# Antibody Fv substitutions against a DUF59 domain-containing protein

Target, a DUF59 domain-containing protein from a Candidatus Bathyarchaeota archaeon: MFLQTRWFEAYRQEYMRPEKNMRGGEESMSMEYDVLSKAREAASGVVDPEIGLTLGELNLIKDVRREDDSIVVEFIATTPFCPLGEVLALMVRDAVKEAVKGEKVLVYIRKHLNEEGINERVNRDQ

Starting Fv, with VH and VL each numbered sequentially: VH: QVQLQQSGAELVKPGASVKISCKASGYTGEIIVYNWVKQRPGKGLEWIGQIVPNKGKTNYNGKFKGKATLTADKSSSTAYMQFSSLTSEDSAVYFCARLEISEDYTVNYWGQGTTLTVSS VL: DIQMTQTTSSLSASLGDRVSISCRASQDIYGFLNWYQQKPDGTVKLLIHYAIMLSSGVPSRFSGSGFGTDYSLTITNLEQEDIATYFCQQRFGPPRTFGAGTKLEIK

Here is the predicted structure of the unmutated complex.
């Protein structure tokens, strides 16, 4: 399934191209920056099905970072009661996994009444 | 209960423009989405686009870009769809549908439809 | 565009029957599928959102199922008021597309 990635083209990449001089350490950091940028684009491209805007358009992607061997994505629930919170978390995880194949991906929903249960279930099979 | 009232039937000539309104009565939630849908016999249902007034965002079906323009007036709880350069292919019933998201419910209501006839 | 296929264009059933209406997507839509009812007078209402979640005020004899590409709407204990055309719509990707509809008649 190759469907989740087609939202990645919604935005220009003007802020993600702080490319400077190329050195060995900068190339290694540039490859990690590219991985995190792809993860952010994938997560930001997920559409909230009720609103019909992406999580990026809704400004709901809180953070995308590396922790140890994992890519970590945090996003904010549309409402604390969102019945689709777990599904959105699964969609974010799947979209990011597809974009950064080979990486361990952890996804956390925030500001949801059931966030602990959702986050445990979404991340358990890794 | 929120109700949606669309403006009345329109009979217009080819090349004209028309503006259809969709007025909501009742509660206004935190997030409001208006969707517009075209229905022609034998052609099924086509999504035209959406507007999210609270976020200032519109999204269009590419088939209707340049043809339809979606606007909204938050103070009057009214969404608008304007068509330009009308042809007979634009004759249809047009629906607005309003999604309202509030703290403990989500509801979706459709307007009664507006019949547009483009006739020379 | 994501194509939505309702292979059955019309159904005829008796009061009290159970019927199922199928809807297939041309790609995975992850359960982002709505079911709508259009009555003969043209009135449209949302029955089910996110494939399985009953909209407010919809009788429990309606249910939805499916994930991925294959989805169904099931109606049990058919009543006269269920005479309508039923449409699926995917909301996963733009443009949001509809199935062609399934007309239900009570014999």
């Amino acid at each position: 399934m190759f469907l989740q990635t087609r939202w990645f083209e919604a935005y220009r990449q003007e802020y993600m191209r702080p490319e400077k001089n190329m050195r060995g350490g900068e190339e290694s950091m540039s490859m990690e920056y590219d991985v995190l940028s792809k993860a952010r684009e994938a997560a930001s491209g997920v559409v909230d099905p009720e609103i019909g805007l992406t999580l990026g358009e809704l400004n709901l992607i809180k953070d995308v970072r590396r922790e140890d061997d994992s890519i970590v994505v945090e996003f904010i629930a549309t409402t604390p009661f969102c019945p689709l919170g777990e599904v959105l978390a699964l969609m974010v995880r799947d979209a990011v996994k597809e974009a950064v194949k080979g990486e361990k991906v952890l996804v956390y929903i925030r500001k949801h009444l059931n966030e602990e249960g959702i986050n445990e279930r979404v991340n358990r099979d890794q | 209960q929120v109700q949606l009232q669309q403006s009345g039937a329109e009979l217009v000539k080819p090349g004209a423009s028309v503006k259809i309104s969709c007025k909501a009565s009742g509660y206004t939630g935190e997030i409001i989405v208006y969707n517009w849908v075209k229905q022609r016999p034998g052609k099924g249902l086509e999504w035209i686009g959406q507007i999210v007034p609270n976020k200032g965002k519109t999204n269009y079906n590419g088939k209707f870009k340049g043809k339809a323009t979606l606007t909204a007036d938050k103070s009057s709880s009214t969404a608008y769809m304007q068509f330009s350069s009308l042809t007979s292919e634009d004759s249809a019933v047009y629906f607005c549908a309003r999604l309202e998201i509030s703290e403990d419910y989500t509801v979706n209501y459709w307007g009664q439809g507006t019949t547009l006839t483009v006739s020379s | 565009d994501i194509q939505m296929t309702q292979t059955t264009s019309s159904l005829s059933a008796s009061l009290g029957d159970r019927v199922s209406i199928s809807c297939r997507a041309s790609q995975d839509i992850y359960g982002f599928l709505n079911w709508y009812q259009q009555k003969p007078d043209g009135t449209v209402k949302l029955l089910i959102h996110y494939a399985i979640m009953l909209s407010s005020g919809v009788p429990s004899r309606f249910s939805g199922s499916g994930f991925g590409t294959d989805y169904s709407l099931t109606i049990t204990n058919l009543e006269q008021e269920d005479i309508a055309t039923y449409f699926c719509q995917q909301r996963f990707g733009p443009p949001r597309t509809f199935g062609a509809g399934t007309k239900l008649e009570i014999k």

All structures and binding effects described here were predicted by computation, and none were measured.

## VH I101G

VH I101G was predicted to impair binding. The CDR-H3 isoleucine had packed against target I51, and the glycine mutant could not be placed on the target with confidence. Losing a hydrophobic side chain while loosening the loop plausibly cost it an anchor. The starting design remained the baseline.

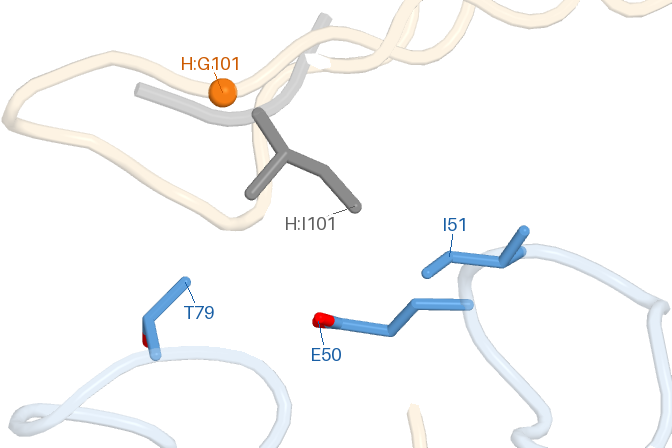
VH I101G near target E50, I51 and T79, laid onto the earlier pose, with the old side chain gray, the new one orange and target residues blue. In every panel, a dashed line is a polar contact in that particular model; a bond that most other predictions lack is treated as absent in the text.

## VH L99P and VL F32E

Together, VH L99P and VL F32E were predicted to be severely damaging. VH L99 in CDR-H3 had grazed target E50 and I51, while VL F32 in CDR-L1 had rested on target P49. The mutant had no reliable pose and was dropped. Proline may have distorted its loop, or glutamate may have suited the largely nonpolar patch poorly, but their effects could not be separated.

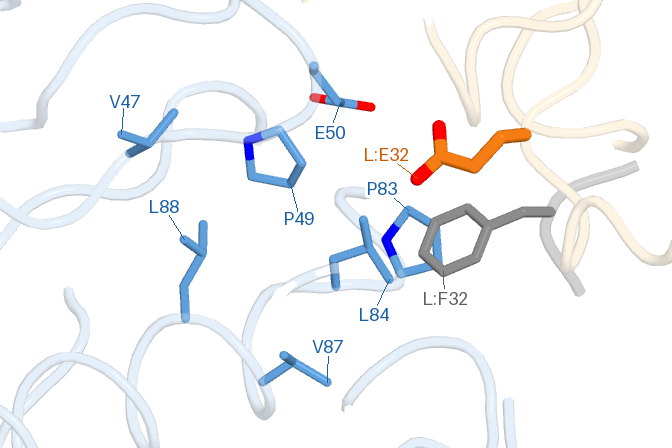
VL F32E with target V47, P49, E50, P83, L84, V87 and L88.

## VL R96G

VL R96G was predicted to be tolerated. The CDR-L3 arginine had only brushed target P49, I51 and G52. Glycine made no consistent contact and the pose shifted, suggesting that the arginine contributed little in the starting design. With no gain, the substitution was not kept.

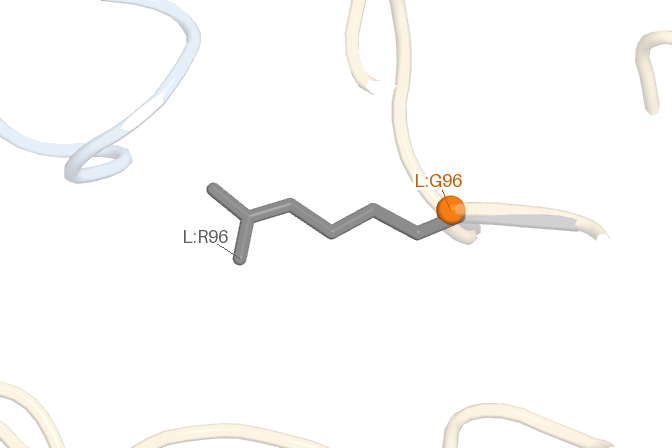
VL R96G, with the old binder laid onto the new pose and no target residue near enough to draw.

## VH I31L/L99F

VH I31L/L99F was expected neither to help nor to hurt. In CDR-H1, VH L31 traded a glancing contact with target I51 for packing on target L58. VH F99 packed on target I51, which the leucine had hardly reached. These closer hydrophobic contacts brought no net benefit, for reasons the model left unclear, and the baseline stood.

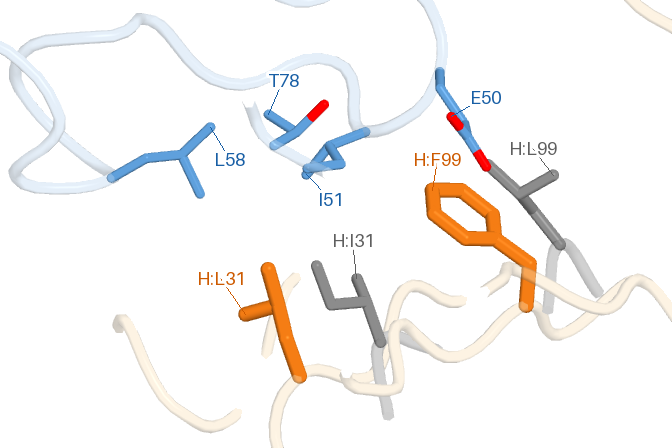
VH I31L/L99F with target E50, I51, L58 and T78.

## VL M53L/R96Y

By the score, VL M53L/R96Y was level with the baseline. In CDR-L2, leucine packed on target P83 as methionine had, a like-for-like nonpolar exchange. VL Y96 skimmed target P49 and G52, much as the arginine had done. Neither substitution was carried forward.

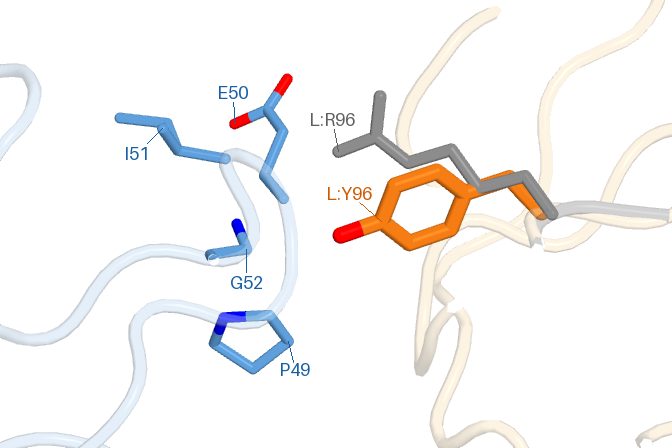
VL R96Y near target P49, E50, I51 and G52, with the old binder laid onto the new pose.

## VL P94F

VL P94F was predicted to improve binding. The CDR-L3 proline had made no stable contact, whereas phenylalanine packed on target Y15 and G52 and hydrogen-bonded through its backbone to target E14. The ring probably helped by bridging the target's helix and its neighboring loop, and replacing proline also freed a backbone NH. Elsewhere, VH I31 gained packing on target L58, and VL Y50 both packed on and hydrogen-bonded to target E50. This mutant became the baseline.

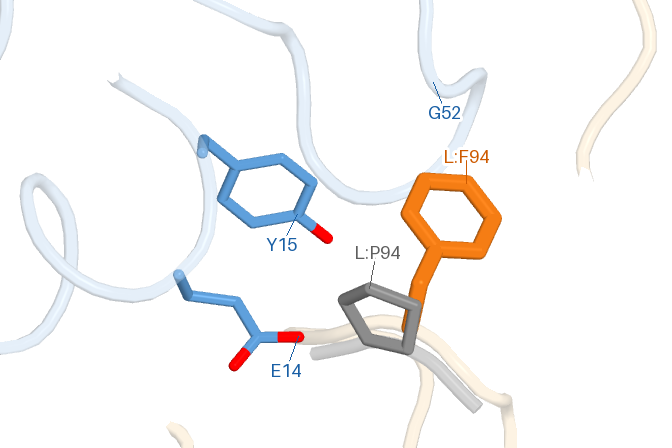
VL P94F near target E14, Y15 and G52, with the old binder laid onto the new pose.

## VH V33I and VL F94P

Combining VH V33I with the reversion VL F94P was expected to hurt. In CDR-H1, isoleucine packed on target I51, which valine had scarcely touched, and VL F32 and F92 gained contact with target W7. The restored proline still met target Y15 but lacked the bond to target E14 and the packing on target G52. Given the previous result, the reversion was the likelier cause. The baseline kept VH V33 and VL F94.

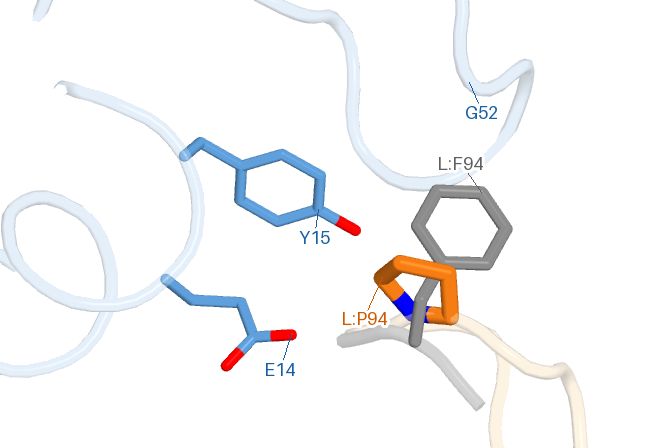
VL F94P with target E14, Y15 and G52.

## VL R96Y

Made alone on the new baseline, VL R96Y was predicted to be damaging. Here the arginine hydrogen-bonded to the backbone of target P49 and E50. Tyrosine kept only the bond to P49, and new packing between VH K57 and target E57 did not compensate. Arginine can donate to neighboring carbonyls at once, and it apparently mattered only after the pose had brought them within reach. That would explain why earlier replacements were tolerated. VL R96 stayed.

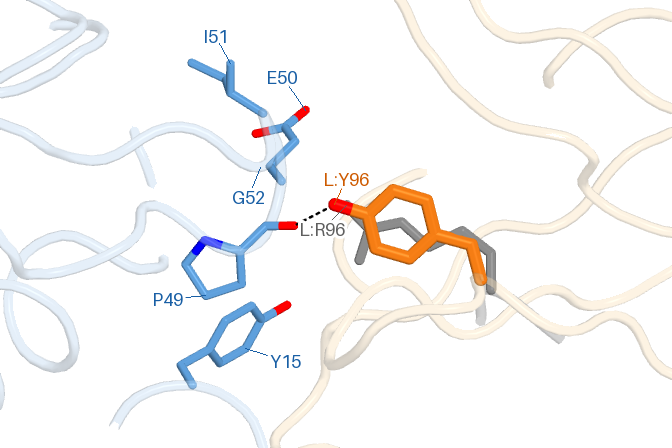
VL R96Y with target Y15, P49, E50, I51 and G52.

## VH K55N

VH K55N left predicted binding essentially unchanged. The CDR-H2 lysine had hydrogen-bonded to the backbone of target E57, and the shorter asparagine found no lasting partner. That bond therefore seemed to be worth little, perhaps because water could replace it. The baseline retained lysine.

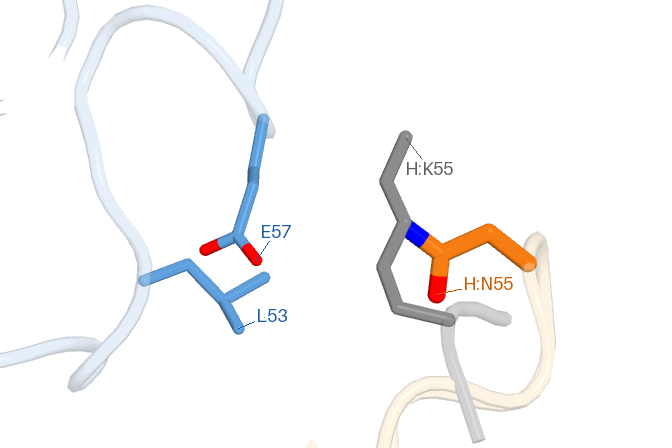
VH K55N with target L53 and E57.

## VH V52W and VL I52W

The pair VH V52W and VL I52W was predicted to be tolerated, without advantage. The CDR-H2 tryptophan kept valine's packing on target L53 and extended to target E57, while the CDR-L2 tryptophan covered target P83 as isoleucine had. VH K57 gained packing on target E57, and VL R91 formed a salt bridge with target E50. However, VH K55 lost its bond to target E57, and VL Y50 and R96 lost theirs to target E50. Gains and losses may have canceled, and neither tryptophan was kept.

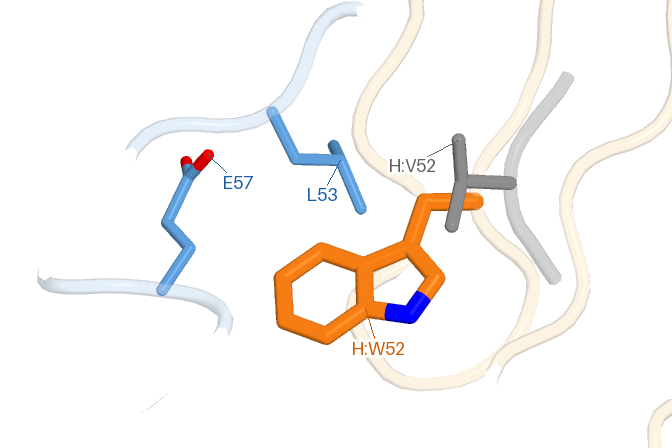
VH V52W with target L53 and E57.

## VH V33F/K55N

VH V33F/K55N was predicted to impair binding sharply and was set aside. VH F33 packed on target I51, and VH N55 again gave up the bond to target E57. On the other chain, VL F94 lost its hold on target E14 and Y15. Since K55N alone had been neutral on this baseline, suspicion fell on V33F, whose bulk may have tilted the Fv away from the helix.

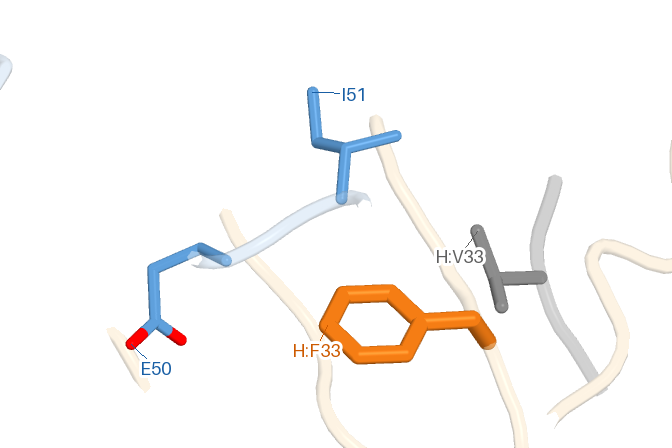
VH V33F with target E50 and I51.

## VL G93R

The VL G93R mutant was inferior by the score. Glycine in CDR-L3 had lain lightly against target E14 and Y15, and arginine made a salt bridge with that glutamate. However, VL F92 lost its packing on target Y11, and VL F94 lost its contacts with target E14 and Y15. The loop probably needed glycine's small size or backbone freedom to seat the flanking rings, so G93 was retained.

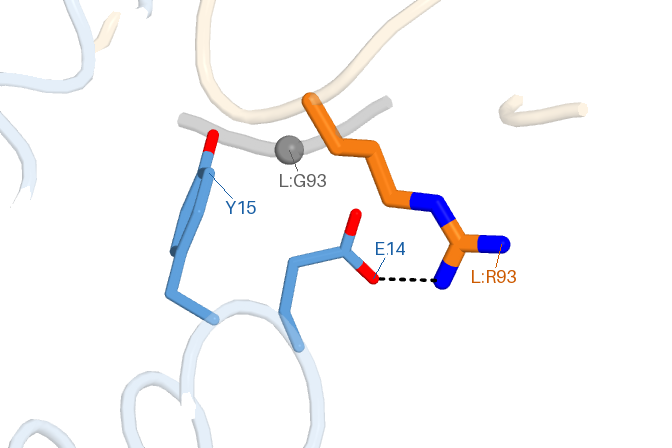
VL G93R with target E14 and Y15.

## VL F92I

VL F92I was expected to hurt binding. The CDR-L3 phenylalanine had packed on target Y11 and P49, with a backbone hydrogen bond to target Y15. Isoleucine preserved only that bond, and VL F94 again lost its contacts with target E14 and Y15. A shorter, branched side chain apparently could not fill the ring's place or support the loop. The baseline was unchanged.

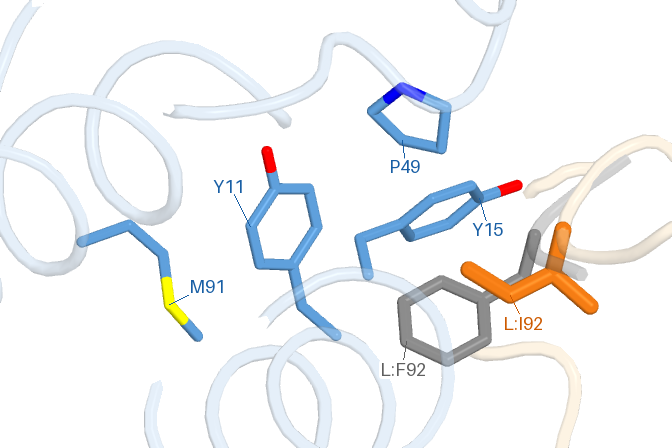
VL F92I with target Y11, Y15, P49 and M91.

## VL R91I

VL R91I was predicted to be advantageous. The CDR-L3 arginine had hydrogen-bonded to the backbone of target E50, whereas isoleucine packed against that residue. VH L99 also closed on target E50, framework residue VL H49 hydrogen-bonded to it, and VH V33 packed on target I51, although VL M53 left target P83. A compact nonpolar side chain may have let the glutamate settle deeper, with other residues satisfying its polar end. The substitution joined VL P94F in the baseline.

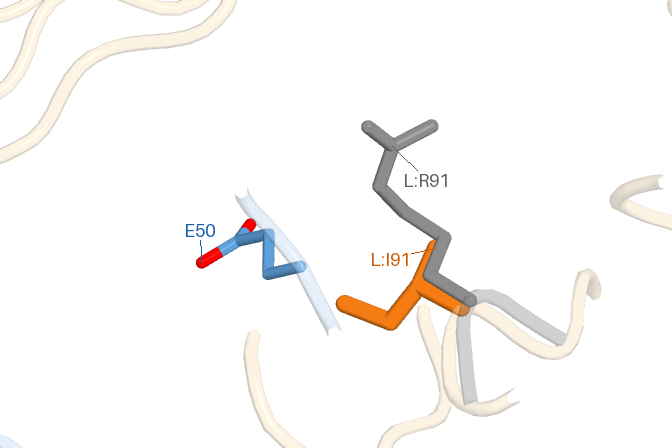
VL R91I with target E50.

## VL F92W/G93P

VL F92W/G93P was expected to hurt substantially. In this baseline VL F92 packed only on target P49. Tryptophan added target A10, Y11 and Y15, plus a backbone bond to Y15, and proline packed on target E14 where glycine had been free. VL M53 regained target P83, but contacts were lost between VH V33 and target I51, VL F32 and target V87, and VL H49 and target E50. A bulkier, stiffer CDR-L3 may have pried the central interface apart, though neither substitution was isolated. Both were discarded.

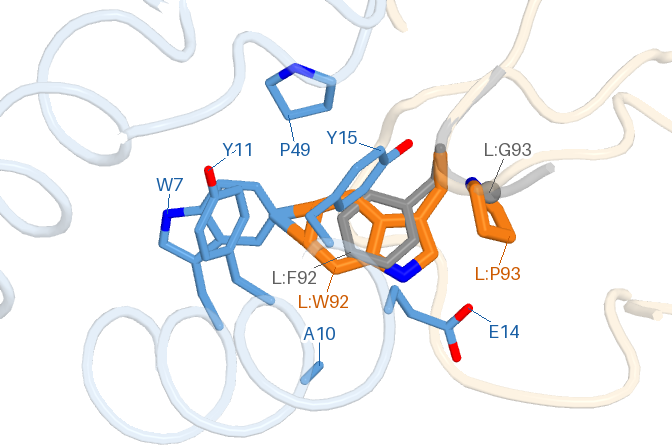
VL F92W/G93P near target W7, A10, Y11, E14, Y15 and P49, with the old binder laid onto the new pose.

## VH T106A/V107G

VH T106A/V107G was superior by the score. In CDR-H3, alanine packed on target F81 as threonine had, and position 107 had no persistent contact before or after. Farther away, VL Y30 gained packing on target F8 and a hydrogen bond to the backbone of target A10, while framework residue VL F67 met target W7. Packing was lost between VH V33 and target I51, VL F32 and target V87, and VL H49 and target E50. The local contacts did not explain the gain, though a smaller, more flexible loop may have let the Fv reseat. Both substitutions were carried forward.

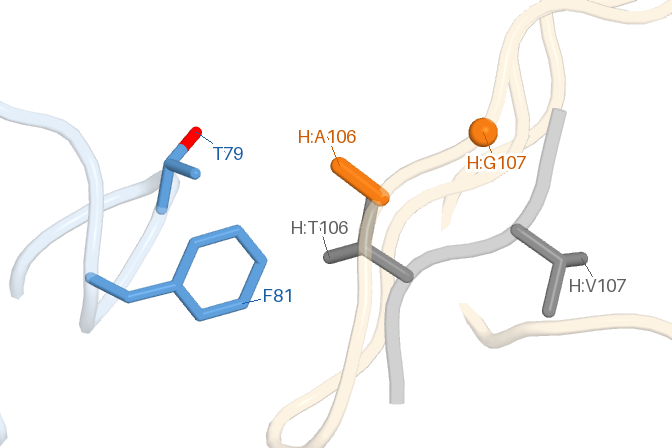
VH T106A/V107G with target T79 and F81.

## The resulting design

The best design carried VH T106A/V107G and VL R91I/P94F. It was predicted to bind far better than the starting Fv, with a confidently modelled interface.

Final sequence: VH: QVQLQQSGAELVKPGASVKISCKASGYTGEIIVYNWVKQRPGKGLEWIGQIVPNKGKTNYNGKFKGKATLTADKSSSTAYMQFSSLTSEDSAVYFCARLEISEDYAGNYWGQGTTLTVSS VL: DIQMTQTTSSLSASLGDRVSISCRASQDIYGFLNWYQQKPDGTVKLLIHYAIMLSSGVPSRFSGSGFGTDYSLTITNLEQEDIATYFCQQIFGFPRTFGAGTKLEIK

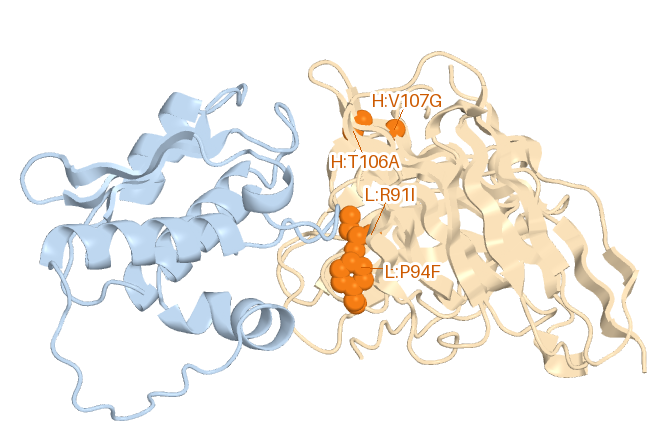
The whole final complex, with the target pale blue, the binder pale orange and side chains that differ from the start as orange spheres.

## What the predictions favored for this target

The modelled interface centered on the target loop from P49 to L53. The predictions favored a hydrophobic side chain at VH 101 against target I51, and a compact nonpolar one at VL 91 against target E50. VL H49 and Y50 supplied hydrogen bonds to that glutamate, while arginine at VL 96 bound the loop's backbone.

Along the target helix, the favored arrangement was phenylalanine at VL 92 and 94 with glycine between them, covering target Y11 and Y15. VL Y30 and F67 extended the aromatic contact to target W7, and VL F32 and Y50 packed on target L84, although these contacts were not tested individually. Small residues at VH 106 and 107, near target F81, were favored as a pair. VH 52 and 55 and VL 52 and 53 appeared permissive.

The predictions argued against trimming VH I101, replacing VL G93 or F92, and probably against an aromatic ring at VH 33. Proline at VH 99 combined with an acid at VL 32 was strongly disfavored. Above all, a new salt bridge or extra local packing tended not to pay when it displaced CDR-L3 from the helix or loosened the grip on target E50.